Interviewer: The target is the flagellar protein FlbD from Micrococcales: MIVVTRLDGRHFAVNPDLIERIFESPDTTLVMADGARFIVTEAMVEVIEKIAHFRARVISIAYNDDDEGATTRTSPRLSIIHPTGPAGGATTGGH

The starting antibody Fv, with heavy (HC) and light (LC) chains each numbered sequentially, is: VH: QITLKESGPTLVKPTQTLTLTCTVSGFSLSYSSVHWIRQPPGKALEWLGVIGLPGKPHYNAAFMSRLTITKDNSKNQVVLTMNNMDPVDTATYYCARLDNQLKAFDYWGQGTLVTVSS VL: DIQMTQSPSSLSASVGDRVTITCKASQDDIYFLAWYQQKPGKAPKLLIYDASKRYTGVPDRFSGSGYGTDFTFTISSLQPEDIATYFCQQSQEIPYTFGQGTKLEIK

This is the structural model for those sequences.
């Protein structure tokens, strides 16, 4: 979810996976996959930045949760990229 | 009842500044934008610009150096100022409301003919 | 800037005829496309928005279609009161641009 601003200044959250198109003409219009339209005060580049930040944060949370949930691995991890057999030990690349 | 009306001088001399006022009724300038559009005699409509809902102006680049658009939400007025008028600027000038959901001009003023001549 | 080119520039037809006017955009992926009617000495009136949707109170004989760059406006059965100039307009990006218009006359 990303937070955007209505024309009256109130905020709302929108699912960026459901944004089909963004137009700036000149006010930023979000066209949703179901055809719904929302006009927001953010510039199109700001909306794109919010989407990028949201996706980066989702990845960051998943990476940290994976590390906390794993009982066997360190920061070079056995990547899932990835080992032969169930004994993965074992991918730790980059190293 | 939604109305828009253009007012201002109908005759200006070359190099003078044109000022037109659009007075609106029946809707709020906080929720609908009003655009300035002109039509030279016998020619296509030309979009001039808008003052956006948060108050930021946007201009057609062809006129940008000569245009100022302002609004006063409490007076229900949108004002066009166009500097350095030339005979080619002779046109009927309209203000029109853009409906946010339609992305189209659903209400227009009657228009005012501005003649630029020496 | 997106250029809007209409065809034909003028058209003469009889009452009851089907009339078709086309509008071509210089850029693809045009979504916000409107059609207007303008009578001499009057402001334009909105007929069609989103390329194909009739504005409130517009008679069924008026319709629009198209996607991308090629748009069509149709009057299914021409009436005497339909004498006007018709034009398309894009509101996809600024500057908004208008077709040059099609003058429609009744024979």
């Amino acid at each position: 979810m990303i937070v955007v601003t209505r024309l009256d200044g109130r905020h709302f959250a929108v699912n960026p996976d459901l944004i089909e198109r963004i137009f700036e003409s000149p006010d930023t219009t979000l066209v949703m996959a179901d055809g719904a339209r929302f006009i927001v005060t953010e510039a199109m580049v700001e909306v794109i930045e919010k989407i990028a930040h949201f996706r980066a944060r989702v990845i960051s949370i998943a990476y940290n949760d994976d590390d906390e949930g794993a009982t066997t691995r360190t920061s070079p991890r056995l990547s899932i990229i990835h080992p032969t057999g169930p004994a993965g030990g074992a991918t730790t690349g980059g190293h | 009842q939604i109305t828009l009306k253009e007012s201002g001088p109908t005759l200006v001399k070359p190099t003078q500044t044109l000022t037109l006022t659009c007075t609106v009724s029946g809707f709020s300038l906080s929720y609908s934008s009003v655009h300035w559009i002109r039509q030279p005699p016998g020619k296509a409509l030309e979009w001039l610009g808008v003052i956006g809902l948060p108050g930021k102006p946007h201009y057609n680049a062809a006129f940008m150096s000569r245009l100022t658009i302002t609004k006063d939400n409490s007076k229900n007025q949108v004002v066009l100022t166009m500097n350095n008028m030339d005979p080619v600027d002779t046109a009927t000038y309209y203000c029109a409301r853009l409906d946010n959901q339609l992305k189209a001009f659903d209400y227009w003023g009657q228009g005012t003919l501005v003649t630029v001549s020496s | 800037d997106i250029q809007m080119t209409q065809s034909p520039s003028s058209l003469s037809a009889s009452v009851g005829d089907r009339v078709t006017i086309t509008c071509k955009a210089s850029q693809d992926d045009i979504y916000f496309l409107a059609w207007y009617q303008q009578k001499p000495g009057k402001a334009p009136k909105l007929l069609i928005y989103d390329a194909s949707k009739r504005y409130t109170g517009v008679p069924d004989r008026f319709s629009g279609s198209g996607y991308g760059t090629d748009f069509t406006f149709t009057i299914s059965s021409l009436q005497p009161e339909d004498i006007a100039t018709y034009f398309c307009q894009q509101s996809q990006e600024i500057p908004y641009t208008f077709g040059q218009g099609t003058k429609l006359e009744i024979k």

Designer: Every structure here is predicted, and every verdict on binding is computed from those structures, not measured.

Interviewer: The first variant pairs HC Gly52Ser with LC Tyr96Phe. What do the old residues touch?

Designer: The start has no reliable pose, so that is unknown. The pair gives a predicted gain and becomes the parent for further swaps. LC Phe96 rests against target Ser25, while HC Ser52 grazes target Pro26 and Asp27. Neither swap can take sole credit.

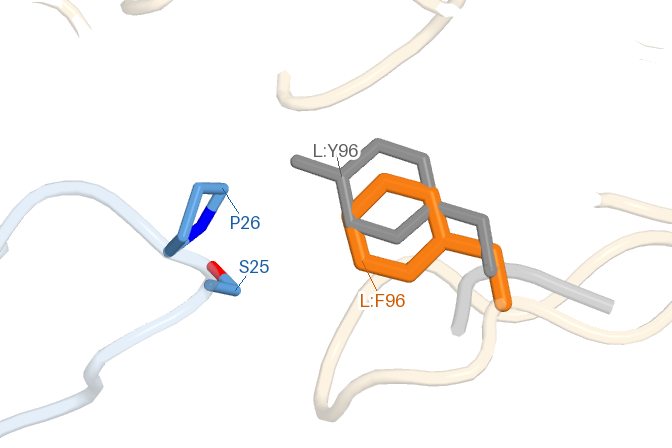
LC Tyr96Phe, with the old side chain gray, the new one orange, and target Ser25 and Pro26 blue. Here and below, any dashes link polar atoms that lie close in one sampled model; some don't hold up in repeat predictions, and the text doesn't count them.

Interviewer: What about HC Asn100Ile with LC Asp50Tyr?

Designer: HC Asn100 lies against target Ile39, and LC Asp50 forms a salt bridge with target Arg37. The predicted loss is large, and no dependable pose remains. Removing the charge pair is a plausible cause, though either swap could contribute.

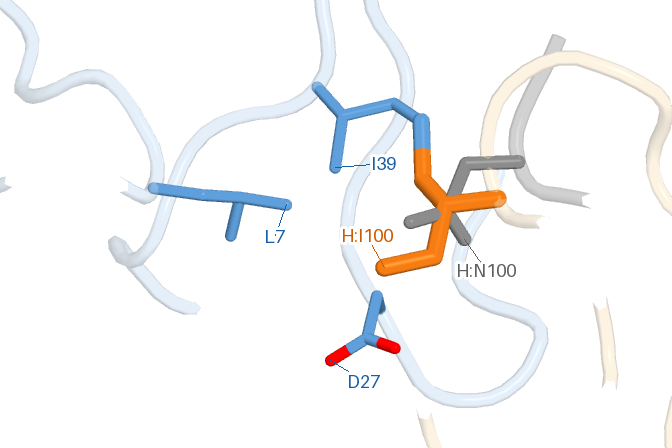
HC Asn100Ile beside target Leu7, Asp27 and Ile39.

Interviewer: And LC Gln92Asn with LC Phe96Tyr?

Designer: These CDR-L3 residues contact target Phe23 and Ser25, respectively. Predicted binding is about level, so the parent stays. LC Tyr96 adds a hydrogen bond to the target's Ser25 backbone and LC Tyr31 reaches target Val31, but the shorter LC Asn92 only brushes the target. The effects may cancel.

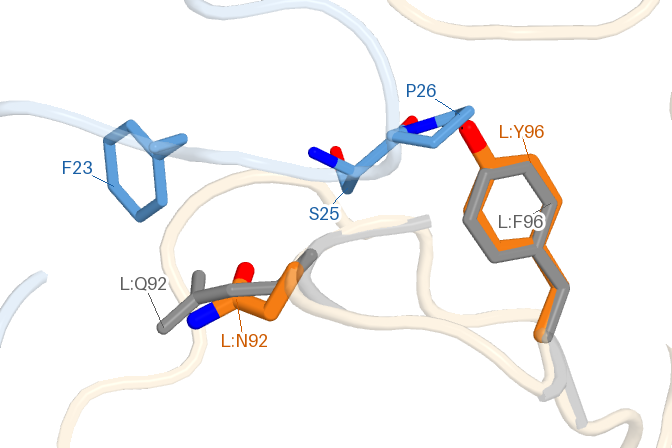
LC Gln92Asn and Phe96Tyr near target Phe23, Ser25 and Pro26, with the old binder overlaid on the new pose.

Interviewer: How does HC Leu98Ile fare with LC Asp50Phe?

Designer: HC Leu98 hardly meets target Ser25, whereas LC Asp50 pairs with target Arg37. This is expected to be a much weaker binder. The pose is again uncertain, which suggests that an aromatic ring cannot replace that carboxylate, although neither variant isolates the swap.

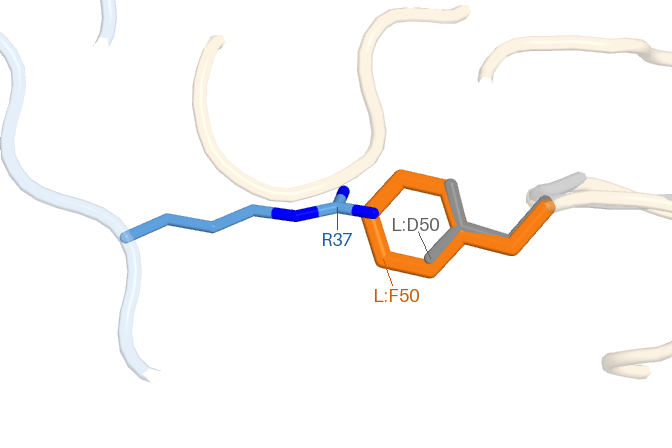
LC Asp50Phe and target Arg37, with the variant overlaid on the parent's pose.

Interviewer: What does LC Gln92Asp do alone?

Designer: The glutamine sits against target Phe23. The swap is expected to help, and this becomes the parent. Aspartate keeps that contact, while LC Tyr31 meets target Val31 and LC Ile94 meets target Ser25. It may let the neighboring loops settle closer.

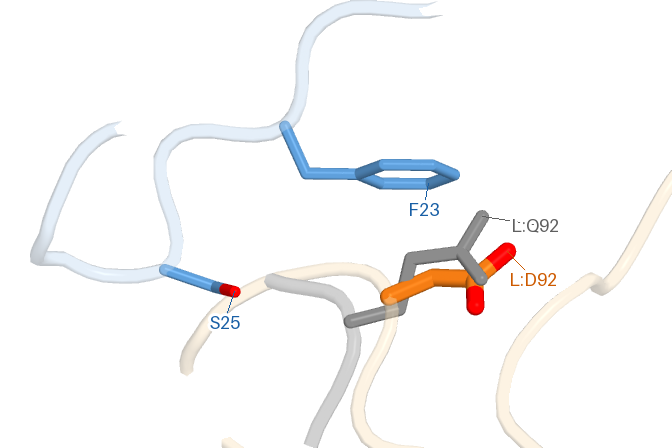
LC Gln92Asp beside target Phe23 and Ser25.

Interviewer: And LC Phe32Thr, in CDR-L1?

Designer: The ring lies against target Phe23 and Arg37. Replacing it brings a large predicted loss, with no trustworthy pose. Threonine is probably too small to cover both the aromatic ring and the arginine side chain.

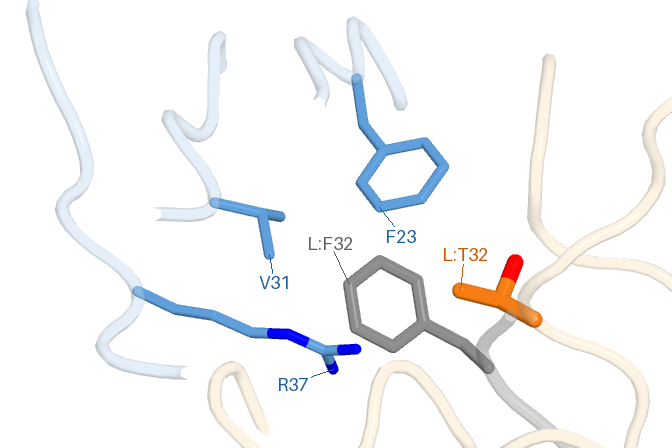
LC Phe32Thr with target Phe23, Val31 and Arg37.

Interviewer: What happens with HC Ser33Val and HC Leu102Tyr?

Designer: The old residues just skim target Asp27 and Arg37, respectively. Together the swaps are expected to hurt. The valine remains marginal and the tyrosine finds no stable contact. HC Tyr31 reaches target Asp8, but LC Ser91 loses its backbone hydrogen bond to target Ser25, so the added bulk may shift the fit.

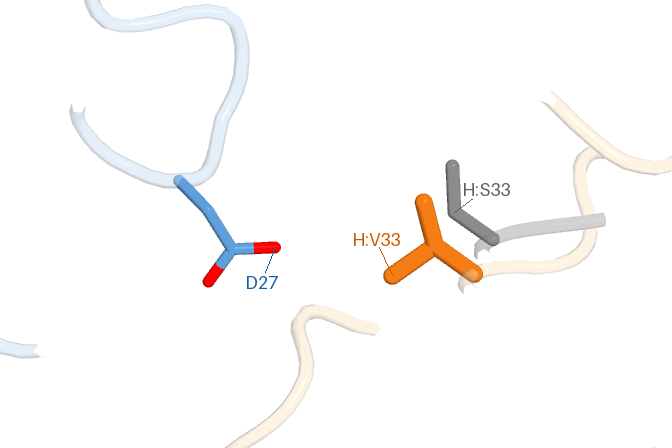
HC Ser33Val beside target Asp27.

Interviewer: Suppose HC Ser52Gly restores the starting residue?

Designer: In this parent, the serine leans on target Pro26. The prediction is essentially unchanged, and serine is kept. Glycine loses that contact and LC Ile94 leaves target Ser25, but HC His35 meets target Pro26 and HC Lys103 bonds to the target's Ser25 backbone, perhaps compensating.

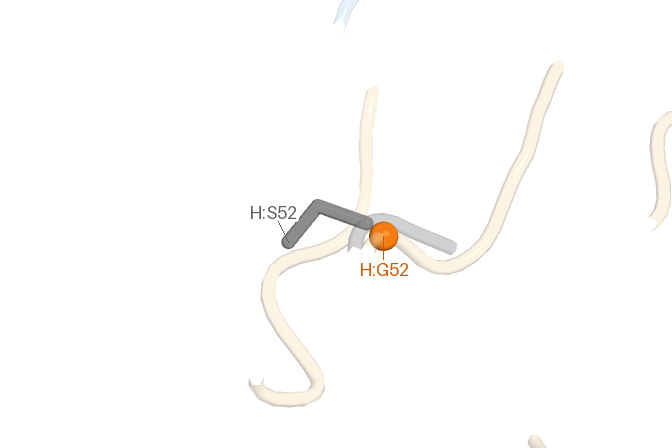
HC Ser52Gly, with the old binder overlaid on the new pose and no target residue near enough to draw.

Interviewer: What about HC His58Phe with LC Asp92Tyr?

Designer: The histidine touches target Pro26, and the aspartate target Phe23. A much weaker binder is expected. Both new rings keep those partners, yet the LC Tyr31 and Ile94 contacts that arrived with the aspartate disappear. Tyrosine may crowd the light-chain loops, though the HC swap could share the blame.

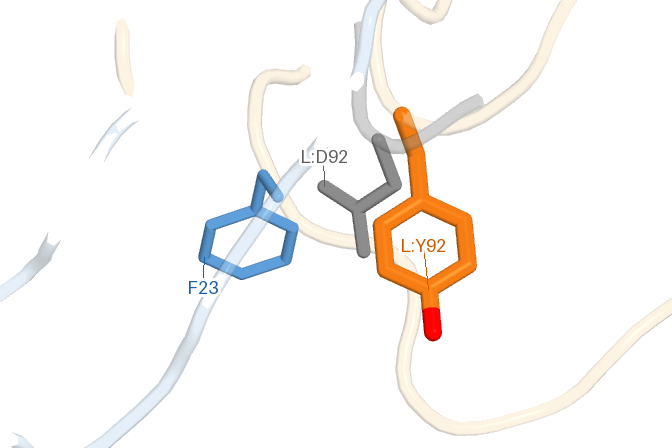
LC Asp92Tyr beside target Phe23.

Interviewer: And LC Ser91Asp with LC Asp92Gly?

Designer: LC Ser91 bonds through its backbone to target Ser25, next to the aspartate on target Phe23. The result is a predicted loss. The backbone bond survives, while glycine only grazes those target residues. Thinner packing or the relocated charge could be responsible.

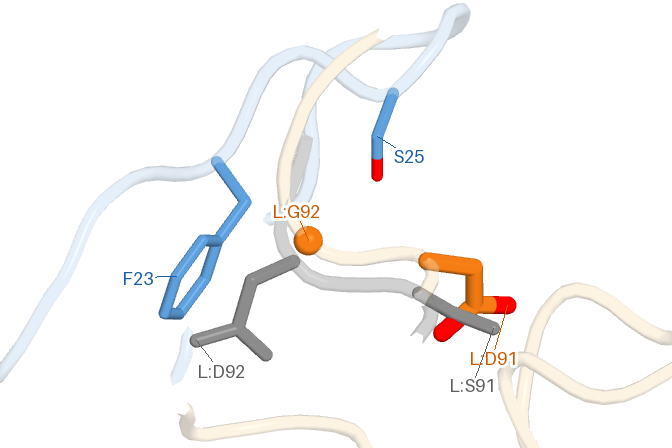
LC Ser91Asp and Asp92Gly with target Phe23 and Ser25.

Interviewer: In CDR-H2, what comes of HC Leu53Ile with HC Pro54Val?

Designer: The leucine contacts target Leu7 and Asp27, with a backbone hydrogen bond to the latter, which the proline scarcely reaches. The predicted gain is large, making this the parent. HC Ile53 keeps the leucine's contacts, while HC Val54 packs against target Thr41 and adds its own backbone bond to target Asp27. Unlike proline, valine has a backbone NH to donate, which may explain the gain, though the swaps come together.

Elsewhere, HC His35 and Lys103 engage target Pro26 and Ser25, as HC His58, LC Ser91 and LC Ile94 give up contacts there.

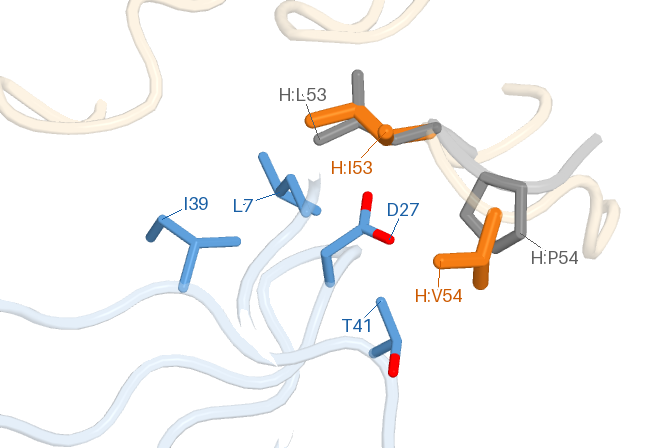
HC Leu53Ile and Pro54Val among target Leu7, Asp27, Ile39 and Thr41.

Interviewer: How about HC Val50Asp?

Designer: Valine sits against target Pro26, and the swap is expected to hurt. Aspartate still touches that proline, as LC Phe96 now does, while HC Ser52 lets go. A charge probably pays to shed water beside a nonpolar ring.

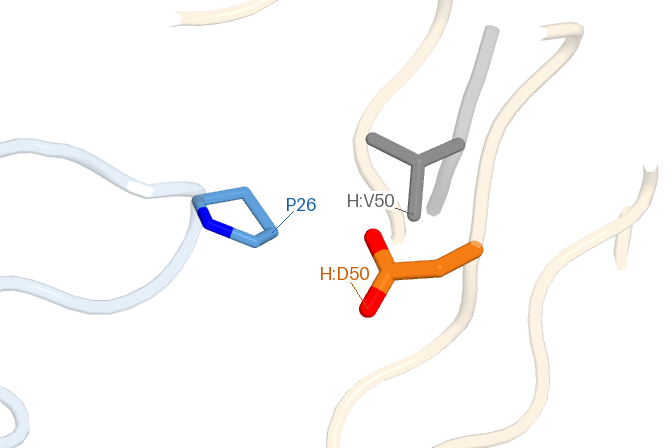
HC Val50Asp beside target Pro26.

Interviewer: What of HC Ser52Tyr with HC Val54Thr?

Designer: The serine contacts target Pro26, and the valine holds target Asp27 and Thr41. This brings a large predicted loss. Tyrosine bonds to the target's Pro26 backbone, but threonine has no lasting contact and HC Ile53 loses its bond to target Asp27. The big ring may displace CDR-H2, a cost that new bonds elsewhere apparently cannot repay.

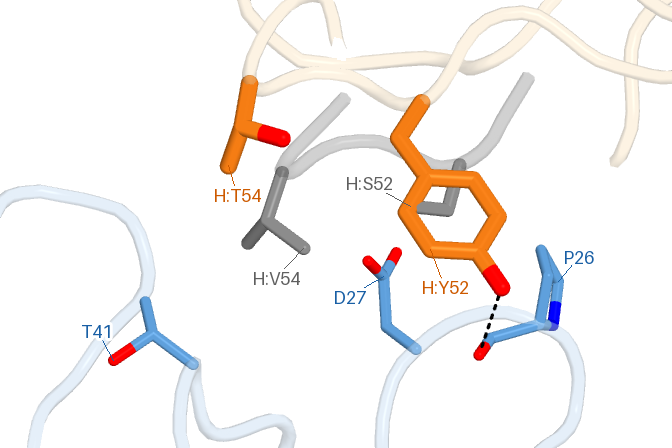
HC Ser52Tyr and Val54Thr with target Pro26, Asp27 and Thr41.

Interviewer: And LC Tyr31Phe with LC Asp92Gly?

Designer: The tyrosine spans target Arg21, Phe23 and Val31, and the aspartate touches target Phe23. Predicted binding holds steady, and the parent stays. Phenylalanine keeps the ring's contacts, suggesting that the hydroxyl is dispensable. Glycine makes little contact and LC Asp29 loses its backbone bond to target Arg21, perhaps offset by a salt bridge from HC Lys56 to target Glu24.

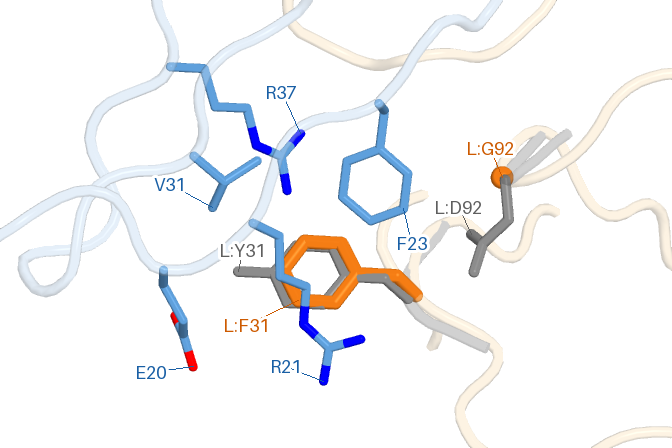
LC Tyr31Phe and Asp92Gly near target Arg21, Phe23 and Val31.

Interviewer: What if LC Tyr31Phe comes with HC Val54Leu instead?

Designer: The tyrosine covers that same patch, while the valine engages target Asp27 and Thr41. This one is expected to be a weaker binder. The ring's contacts persist, but leucine loses the bond to target Asp27, HC Lys103 loses its bond to target Ser25, and LC Lys53 nears the similarly charged target Arg37. Leucine seems the likelier cause.

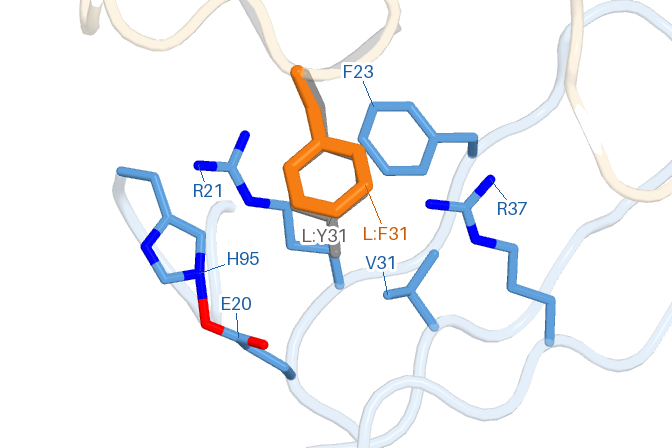
LC Tyr31Phe with target Arg21, Phe23, Val31 and Arg37.

Interviewer: How do HC Ser52Ala and LC Asp92Asn compare with the parent?

Designer: The old residues touch target Pro26 and Phe23, respectively. No clear change is predicted, so neither swap is kept. Alanine preserves its contact, suggesting that small size matters more than the hydroxyl. Asparagine sits more loosely, and LC Asp29 releases target Arg21 while LC Ile94 gains target Pro26.

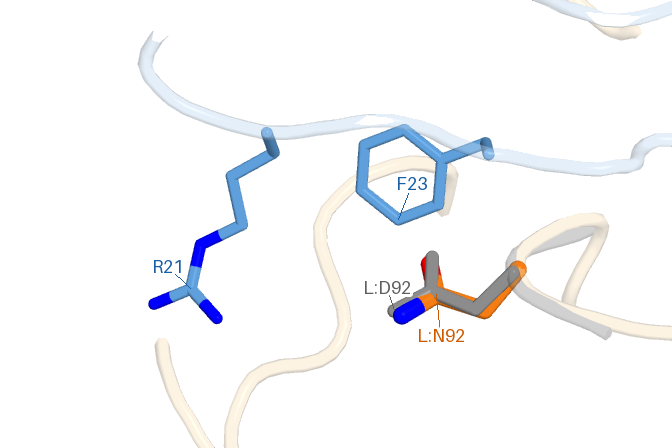
LC Asp92Asn beside target Arg21 and Phe23.

Interviewer: What does LC Phe32Leu do?

Designer: Phenylalanine bridges target Phe23 and Arg37, and the swap gives a predicted loss. Leucine keeps only the former, while neighboring contacts with target Arg21 and Val31 fall away. As with threonine, a smaller side chain seems unable to replace the broad ring.

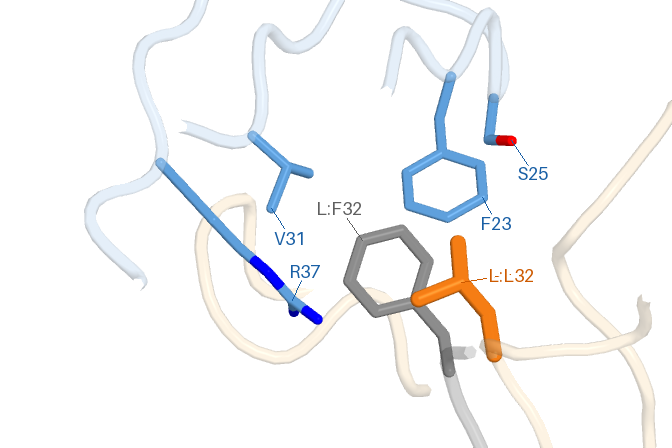
LC Phe32Leu among target Phe23, Ser25, Val31 and Arg37.

Interviewer: And HC Lys103Met with LC Asp92Gln?

Designer: The CDR-H3 lysine hydrogen-bonds to the target's Thr29 and Ser25 backbone, and the aspartate rests on target Phe23. The pair is expected to hurt badly. Glutamine keeps its packing and adds a backbone bond to target Ser25, but methionine makes only glancing contact, and HC Val54 loses its bond to target Asp27. The missing amino group probably matters, though glutamine also trails aspartate in the earlier single swap.

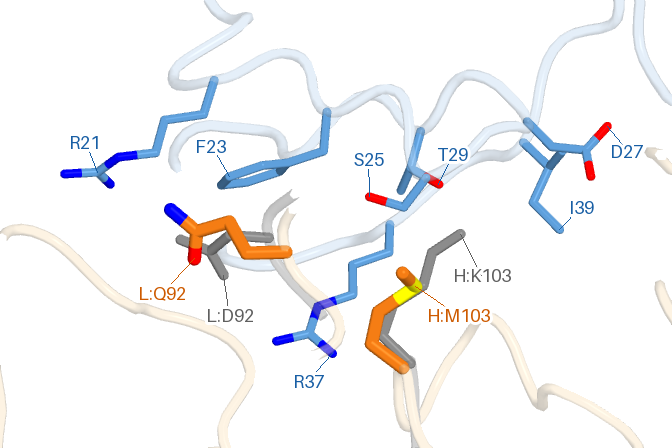
HC Lys103Met and LC Asp92Gln near target Phe23, Ser25, Thr29 and Arg37.

Interviewer: Which design comes out best overall?

Designer: The one carrying HC Gly52Ser, Leu53Ile and Pro54Val with LC Gln92Asp and Tyr96Phe. Its modelled interface is confident, and it is expected to be a much stronger binder than the start: VH: QITLKESGPTLVKPTQTLTLTCTVSGFSLSYSSVHWIRQPPGKALEWLGVISIVGKPHYNAAFMSRLTITKDNSKNQVVLTMNNMDPVDTATYYCARLDNQLKAFDYWGQGTLVTVSS VL: DIQMTQSPSSLSASVGDRVTITCKASQDDIYFLAWYQQKPGKAPKLLIYDASKRYTGVPDRFSGSGYGTDFTFTISSLQPEDIATYFCQQSDEIPFTFGQGTKLEIK

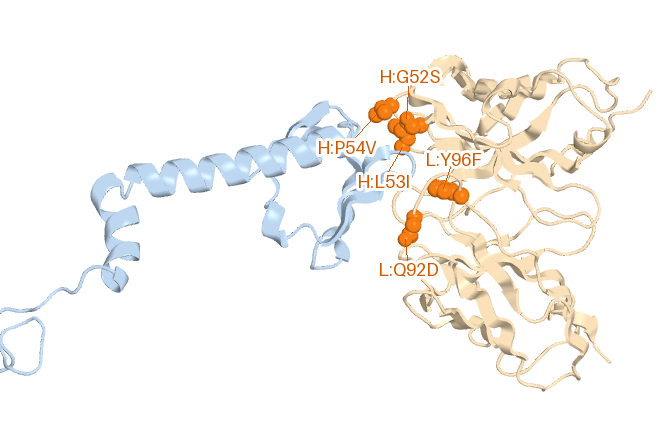
The final complex, with the target pale blue, the binder pale orange, and side chains that differ from the start as orange spheres.

Interviewer: So what does this target want from a binder?

Designer: The predictions favor a close fit around the target's Ser25 to Asp27 stretch. That means HC Ile53 and Val54 offering backbone bonds to target Asp27, nonpolar HC Val50 and a small residue at HC 52 beside target Pro26, and HC Lys103 donating hydrogen bonds to target Ser25 and Thr29.

Along the target's strands, they favor aromatic rings at LC 31 and 32 against target Phe23, a compact aspartate at LC 92, and LC Asp50 opposite target Arg37. They disfavor shrinking LC Phe32 or putting an acid at HC 50. Judging only from paired swaps, they also argue against bulky rings at HC 52, LC 50 and LC 92, and against giving up HC Val54 or Lys103.